The target is a DUF211 domain-containing protein from unclassified Candidatus Bathyarchaeota, possibly just one domain of it: MGKQRPQLSKVVLDVLKPHRPSVVELGKALSQLPGVLSINITLGEVDVDTESVKITIEGNGLNYEEIEKTIKRFGAAIHSIDEVIYS

The starting binder is a nanobody, numbered sequentially along its chain: QVQLQESGGGLVQAGGSLRLSCAASGSISSITVMGWYRQAPGKEREFVAAIILVGGTSYADSVKGRFTISRDNAKNTVYLQMNSLKPEDTAVYYCAVKLFRGSGPSYWGQGTQVTVSS

Predicted structure:
């Protein structure tokens, strides 16, 4: 049997987004991506123009490129990748 | 060390249009948000519109549907297209930039006067 390779199973992102679309809409979009088992979005600083969020995505064989594309489609900027787990 | 240069202000009749421009220069790689604020005499400075580097926009309720913010990525310039102007829009308009992880704008322009006559 071949060796099993760890797959991306968790990412935590620090994200700056416009007020709309909402965190609910963003969470729905991310939850539809292949391999996603759970999404947690925690609202941080809310300014007059933008809001910051911490997005925690857990699953099996997550595709970071698709996660990034989805976030950017919402007009949001990813500041940092704060945590990654391969398992 | 960001420098902001506004242009496009002036006198216009109610119902008219103006287009403001703001060019950013200097250490611009850390800019995350560019936007516009305005201040009428005797009032506090208020938010008008902002654009996140990747295209997300926000507007004050008082200008939604009338004003449009846009960005020319190649020129590091943002524009504010102001349509259906009202006398209440009379103010000094300030370009502002926000660095990521800051509360509120980090750098401000000098301001450009917009006067809307009835």
């Amino acid at each position: 049997m071949g060796k099993q390779r760890p797959q991306l199973s968790k990412v935590v992102l620090d994200v700056l987004k416009p007020h709309r679309p909402s965190v609910v809409e963003l969470g729905k979009a991310l939850s539809q991506l292949p391999g996603v088992l759970s999404i947690n979005i925690t609202l941080g600083e809310v300014d007059v123009d933008t809001e910051s969020v911490k997005i925690t995505i857990e699953g099996n064989g997550l595709n970071y490129e698709e996660i990034e594309k989805t976030i950017k489609r919402f007009g949001a900027a990813i500041h940092s990748i704060d945590e990654v787990i391969y398992s | 060390q960001v420098q902001l240069q506004e242009s496009g202000g002036g006198l216009v009749q109610a119902g008219g249009s103006l287009r403001l421009s703001c060019a950013a220069s200097g250490s611009i790689s850390s800019i995350t948000v560019m936007g516009w604020y305005r201040q009428a005499p005797g009032k506090e400075r208020e938010f008008v519109a902002a654009i996140i580097l990747v295209g997300g926009t926000s507007y004050a309720d008082s200008v939604k549907g009338r004003f449009t913010i846009s960005r020319d990525n190649a020129k590091n310039t943002v524009y504010l297209q102001m349509n259906s102007l009202k006398p209440e829009d009379t103010a000094v308009y300030y370009c502002a930039v926000k660095l990521f992880r800051g509360s509120g704008p980090s750098y401000w322009g000098q301001g450009t006067q917009v006067t809307v006559s009835s």

The site spans strands and loops of the target. Its strands present Asp14 to Pro18, Glu45, Thr50, Ser52, Ala77 and His79, while its loops supply Arg20, Gly75, Ala76 and the acidic stretch Asp47, Val48, Asp49. The binder meets this surface mainly with its CDR2 and CDR3 loops. All structures and outcomes here come from computation, with no experimental measurement. Every swap is in the binder, and each variant is built on and compared with the running best.

## Positions 52, 58 and 104

Q: In CDR2, Ile52 lies against target Lys17, Pro18 and Thr50, and Ser58 hydrogen-bonds to the backbone of target Asp49. Gly104 in CDR3 grazes target Asp47. What does Ile52Phe + Ser58Leu + Gly104Thr do?

A: The modelled interface deteriorates, and no reliable pose emerges. All three residues grow and position 58 loses its hydroxyl, but their effects cannot be separated.

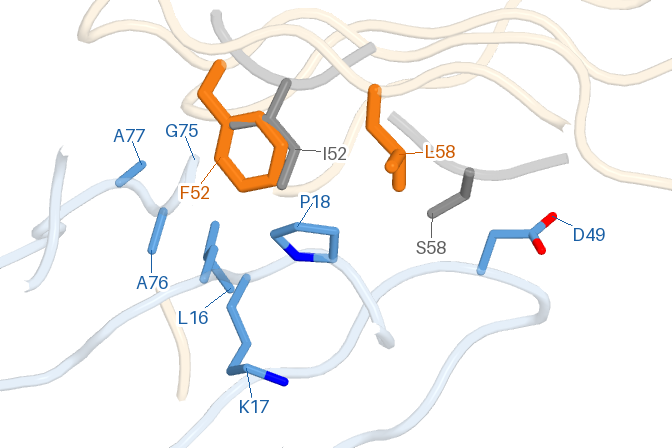
Ile52Phe + Ser58Leu near target Lys17, Pro18 and Asp49, with old side chains gray, new ones orange and target residues blue. In every panel, a dashed line is a polar contact in that particular model; the description keeps to bonds found in a majority of the models.

## Position 50

Q: Ala50 in CDR2 rests against target Asp49. How does Ala50Ser fare?

A: It is predicted to improve binding greatly and joins the running best. Serine keeps the contact and adds a hydrogen bond, probably giving the carboxylate a partner at little cost in space. Backbone hydrogen bonds also appear from binder Gly56 to target Gly75 and from binder Gly104 to target Asp47.

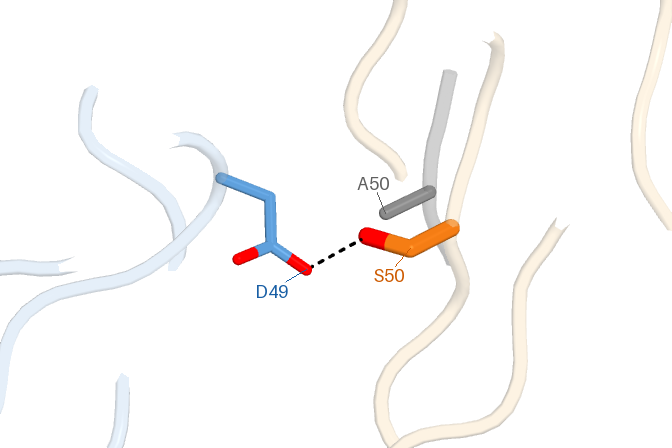
Ala50Ser beside target Asp49.

## Charge at position 50

Q: Ser50 now hydrogen-bonds to the acidic target Asp49. What follows from Ser50Lys?

A: The swap is computed to be highly unfavorable, leaving the binder's placement uncertain. Despite its complementary charge, lysine is probably too long for a space that accommodates alanine or serine.

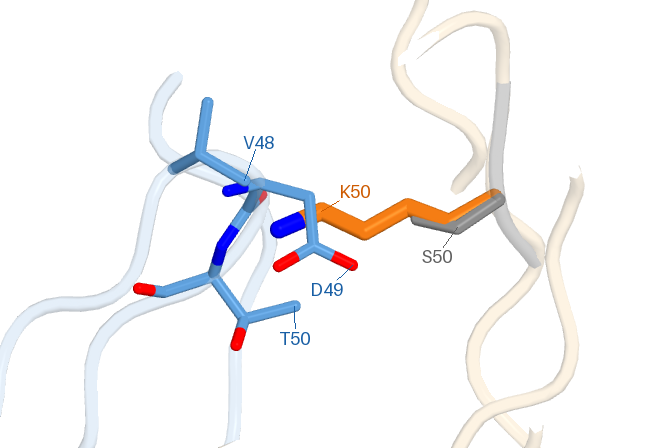
Ser50Lys laid onto the earlier pose, near target Val48, Asp49 and Thr50.

## Position 54

Q: Val54 in CDR2 sits against target Ala76 and Ala77. What happens with Val54Pro?

A: It is predicted to be harmless but no advance, so valine stays. Proline keeps both contacts and reaches target Lys72, which suggests that the loop tolerates a constrained backbone here.

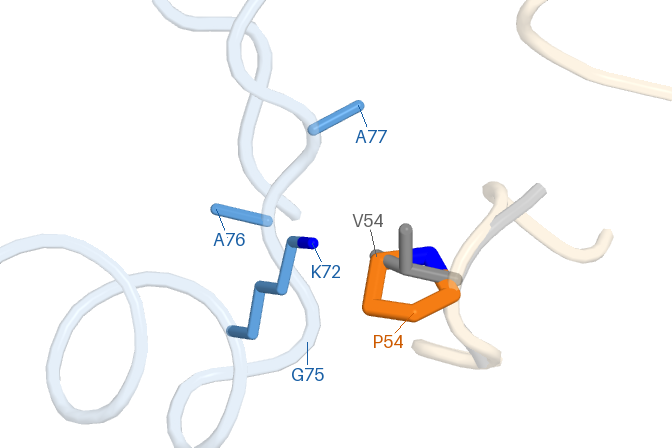
Val54Pro near target Lys72, Ala76 and Ala77.

## Position 101

Q: Arg101 in CDR3 forms a salt bridge with target Asp14. What is the effect of Arg101Thr?

A: The modelled interface scarcely changes in quality, and arginine is retained. Threonine makes no lasting target contact, so the bridge seems to contribute little overall, perhaps because water competes for both charges.

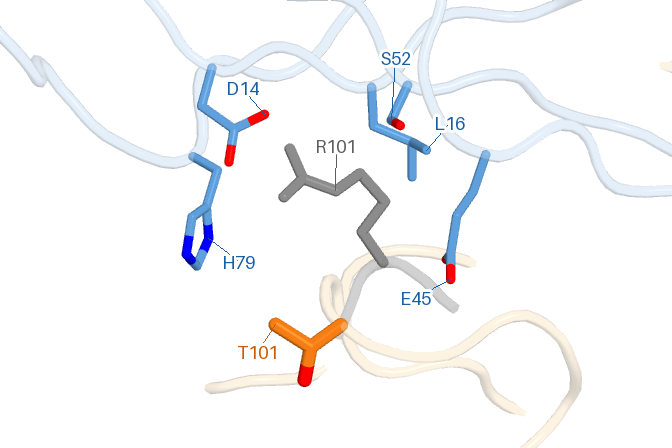
Arg101Thr near target Asp14, Leu16 and His79.

## Positions 52, 100 and 104

Q: Ile52 contacts target Lys17, Pro18, Thr50 and Ala77. In CDR3, Phe100 leans on target His79, and the Gly104 backbone bonds to target Asp47. How does Ile52Met + Phe100Tyr + Gly104Asn perform?

A: The set is predicted to impair binding severely and yields no dependable pose. Altered packing or lost glycine flexibility could be responsible, but no single swap can be blamed.

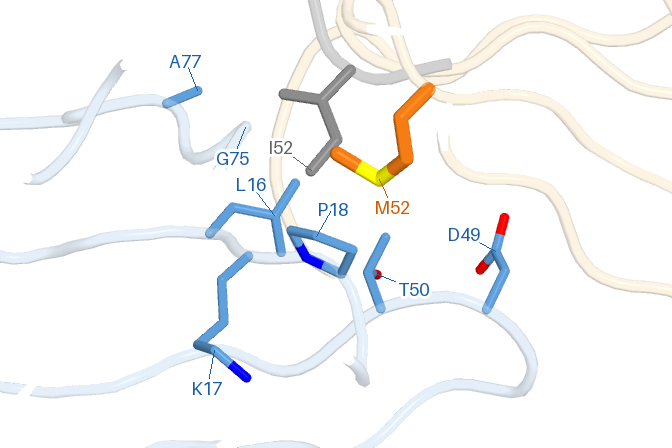
Ile52Met near target Lys17, Pro18, Thr50 and Ala77.

## Position 58

Q: Ser58 touches target Asp49 and hydrogen-bonds to its backbone. What comes of Ser58Phe?

A: The modelled interface deteriorates sharply, with no convincing pose. Phenylalanine cannot make that bond and probably crowds the target loop. The earlier variant containing Ser58Leu fits this reading.

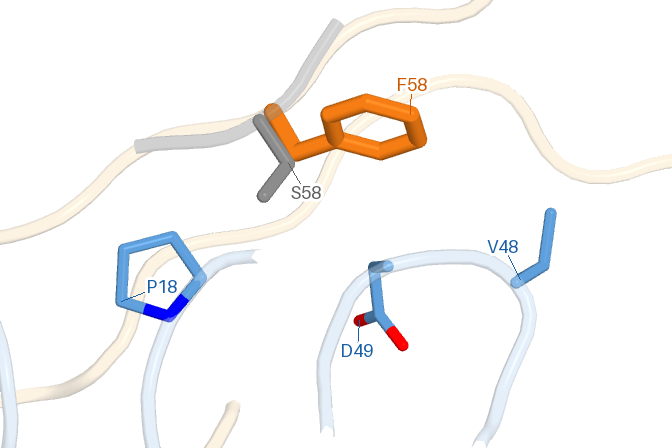
Ser58Phe near target Pro18, Val48 and Asp49.

## Position 56

Q: Gly56 in CDR2 shares a backbone hydrogen bond with target Gly75. What does Gly56Tyr bring?

A: It is predicted to be very harmful. Tyrosine contacts target Pro18 and Gly75 and bonds to the backbone of target Arg20, but the original bond disappears. Binder Ser50 and Ile52 also lose packing against target Asp49 and Lys17, respectively, so the ring may displace CDR2.

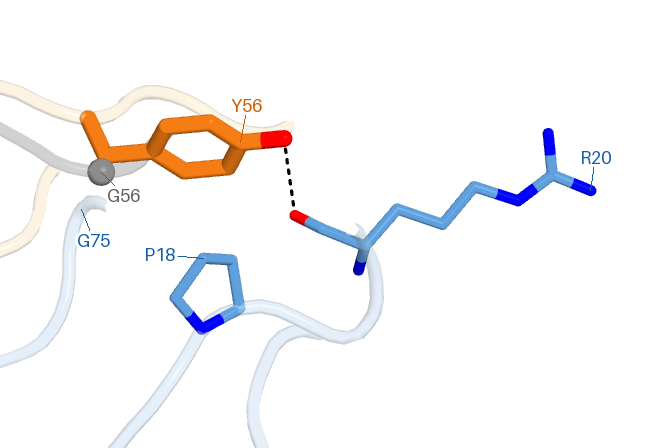
Gly56Tyr near target Pro18, Arg20 and Gly75.

## Positions 56 and 102

Q: Gly56 and CDR3's Gly102 make backbone hydrogen bonds to target Gly75 and Glu45, respectively. What about Gly56Phe + Gly102Leu?

A: The pair is computed to be strongly unfavorable, and the pose becomes unreliable. A ring at 56 may again interfere, although leucine could share the blame.

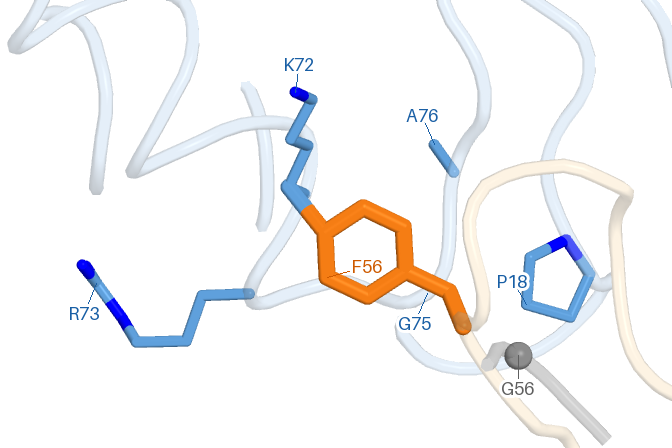
Gly56Phe near target Pro18, Gly75 and Ala76.

## Position 98

Q: Lys98 in CDR3 forms salt bridges with target Asp47 and Asp49 and a hydrogen bond with target Thr50. How does Lys98Arg compare?

A: The modelled interface improves, and arginine is carried forward. It preserves those interactions and adds packing against target Asp47, which its broad guanidinium group may favor in this setting. Elsewhere, binder Ile31 gains contact with target Leu16 and His79, while binder Gly104 loses its bond.

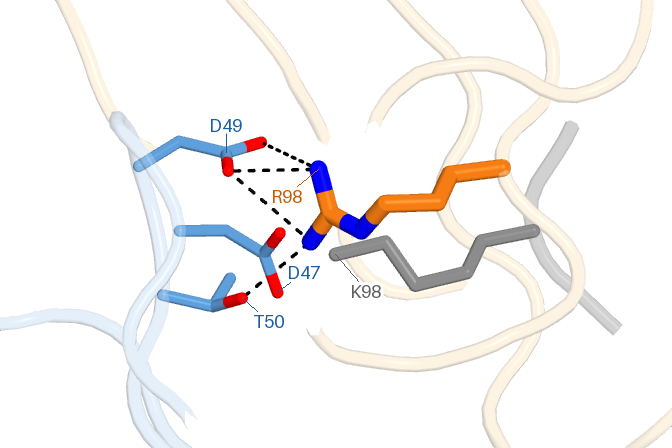
Lys98Arg with target Asp47, Asp49 and Thr50.

## Positions 56, 98 and 101

Q: Gly56 bonds to target Gly75, Arg98 bridges target Asp47 and Asp49, and Arg101 pairs with target Asp14. What results from Gly56Arg + Arg98Trp + Arg101Ile?

A: Together they are predicted to be very harmful, with no trustworthy pose. Losing the charge at 98 and adding bulk at 56 are likelier causes than the swap at 101, where threonine was tolerated.

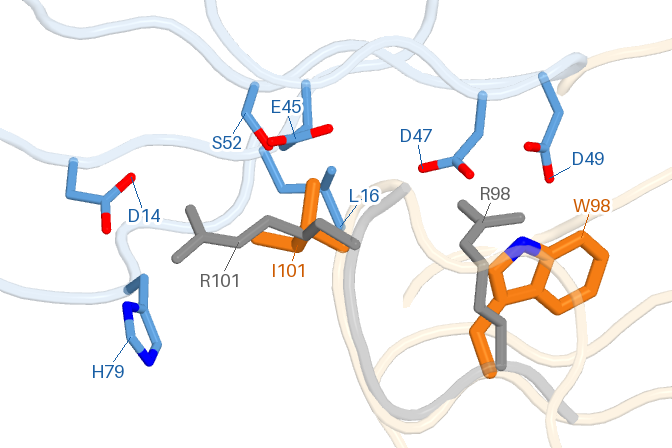
Arg98Trp + Arg101Ile laid onto the earlier pose, near target Asp14, Asp47 and Asp49.

## Positions 50, 57 and 98

Q: Ser50 bonds to target Asp49, Thr57 in CDR2 brushes target Pro18, and Arg98 engages both aspartates of the target's acidic loop. What does Ser50Ala + Thr57Ala + Arg98Lys do?

A: The modelled interface deteriorates greatly and no longer has a credible pose. Two earlier gains are reversed at once. The missing serine hydroxyl is a plausible cause, though it is not isolated here.

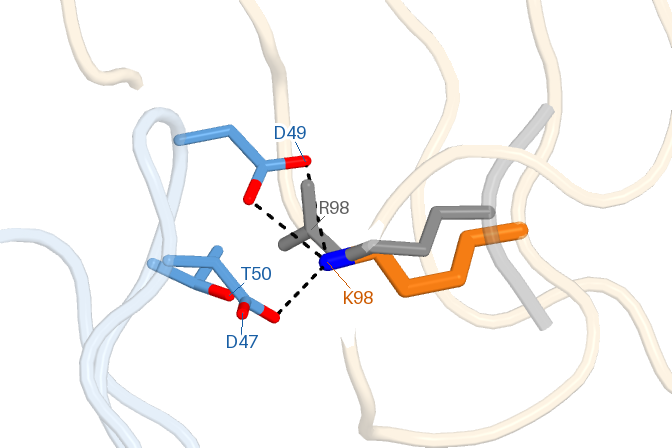
Arg98Lys near target Asp47, Asp49 and Thr50.

## Position 102

Q: In the running best, the Gly102 backbone bonds to target Asp47. How does Gly102Ser turn out?

A: It is predicted to impair binding. Serine only skims that aspartate, and binder Ile31 and Arg101 lose their packing against target Leu16. CDR3 may need a backbone shape that glycine adopts more easily.

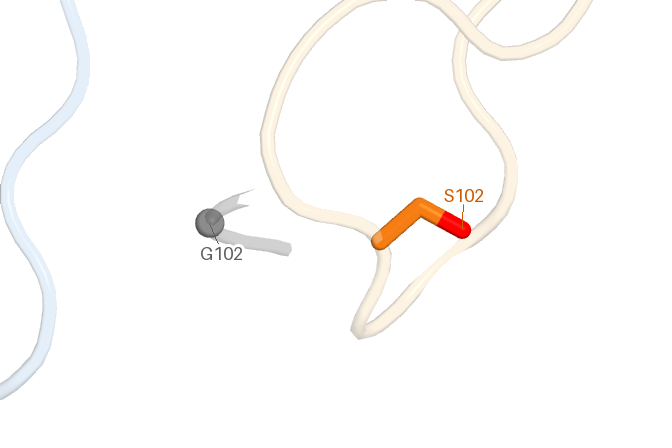
Gly102Ser, with the old binder laid onto the new pose and no target residue close enough to draw.

## Positions 54, 57 and 99

Q: Val54 and Thr57 lightly touch target Ala77 and Pro18, respectively, while Leu99 in CDR3 has no consistent target contact. What follows from Val54Gly + Thr57Pro + Leu99Ser?

A: The combination is predicted to be helpful, and all three swaps are kept. The new residues make little or no contact, but binder Phe100 gains packing against target Asp14, Val15 and Leu16 as binder Ile31 loses its contacts. The benefit may come from reshaped loops and cannot be assigned to one swap.

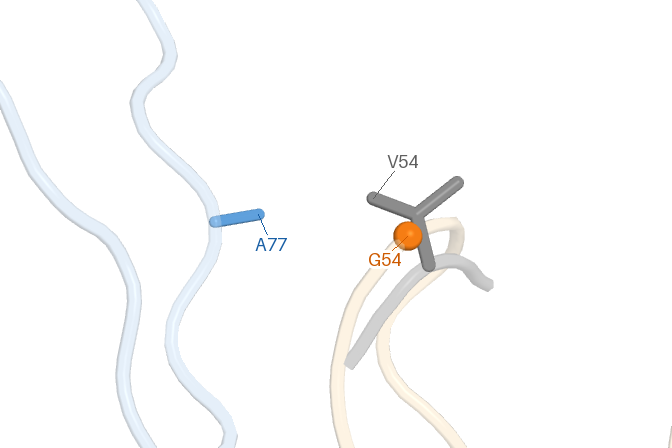
Val54Gly beside target Ala77.

## Position 55

Q: Gly55 in CDR2 makes glancing contact with target Gly75 and Ala76. What is the effect of Gly55Thr?

A: The swap is computed to be very unfavorable. Threonine only grazes target Lys72 and Gly75, and neighboring binder Gly56 loses its backbone bond. A branched side chain probably distorts this turn.

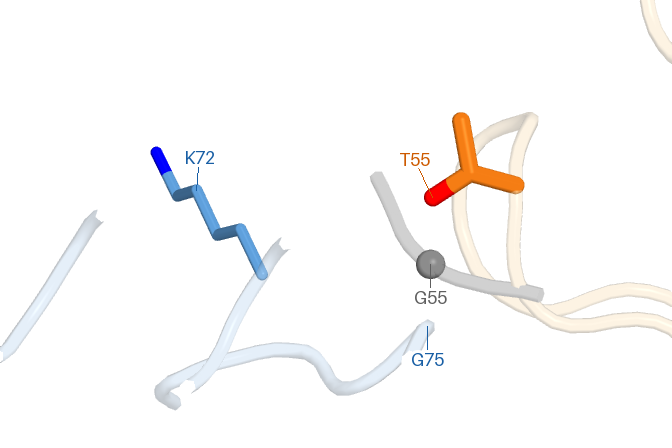
Gly55Thr near target Lys72 and Gly75, with the old binder laid onto the new pose.

## Positions 32 and 53

Q: Thr32 in CDR1 brushes target Leu16, and Leu53 in CDR2 brushes target Ala77. How does Thr32Ser + Leu53Val fare?

A: This pair is predicted to improve binding and enters the running best. Both smaller residues keep their faint contacts, and Ser32 also skims target His79. These contacts do not explain the gain.

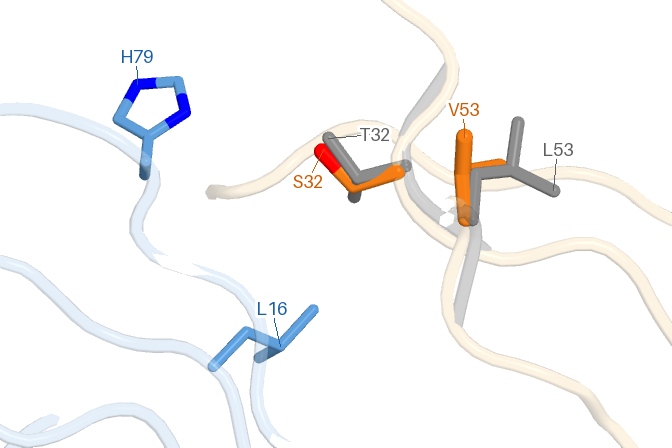
Thr32Ser + Leu53Val near target Leu16 and His79.

## Position 98 revisited

Q: Arg98 still bridges target Asp47 and Asp49 and bonds to target Thr50. What happens with Arg98Lys alone?

A: It is computed to be about neutral, so arginine remains. Lysine retains both salt bridges and the hydrogen bond, giving up only the packing against target Asp47. Positive charge appears to be the main requirement, with arginine's advantage depending on the surrounding residues.

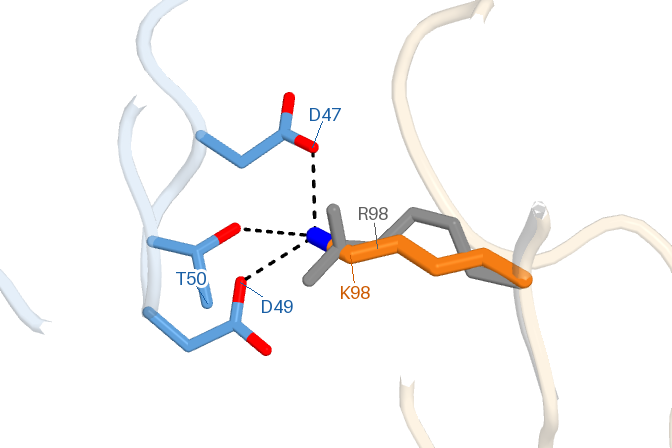
Arg98Lys with target Asp47, Asp49 and Thr50.

## The resulting design

The overall best carries Thr32Ser + Ala50Ser + Leu53Val + Val54Gly + Thr57Pro + Lys98Arg + Leu99Ser: QVQLQESGGGLVQAGGSLRLSCAASGSISSISVMGWYRQAPGKEREFVASIIVGGGPSYADSVKGRFTISRDNAKNTVYLQMNSLKPEDTAVYYCAVRSFRGSGPSYWGQGTQVTVSS

Its interface is modelled with confidence and is predicted to be far better than the starting one.

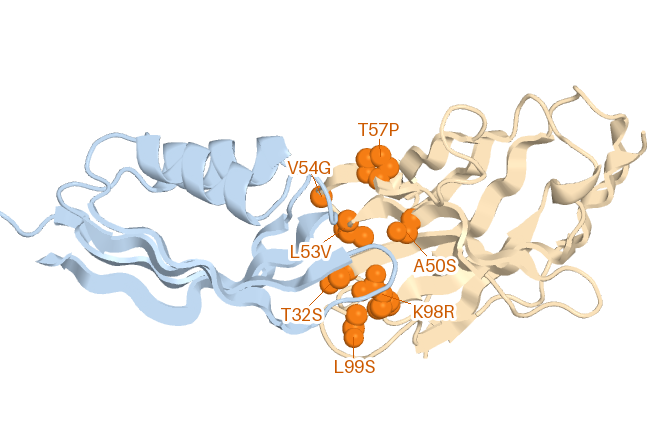
The final complex, with the target pale blue, the binder pale orange and the changed side chains as orange spheres.

## What this target wants

The predictions favor a binder organized around the target's acidic loop. Small hydroxyl side chains at binder positions 50 and 58 hydrogen-bond to target Asp49, while arginine or lysine at 98 pairs with target Asp47 and Asp49. Framework Phe47 of the binder covers target Val48.

On the strands, the favored design places hydrophobic Ile52 against target Leu16 to Pro18, and aromatic Phe100 across target Asp14 to Leu16 and His79, though neither binder position was varied alone. Glycine is preferred at binder positions 55, 56 and 102, apparently to preserve backbone hydrogen bonds. Binder positions 54 and 101 are more forgiving.

The predictions argue against bulk at binder positions 50, 56 and 58, even when it offers an opposite charge or fresh contacts, and against replacing those three glycines.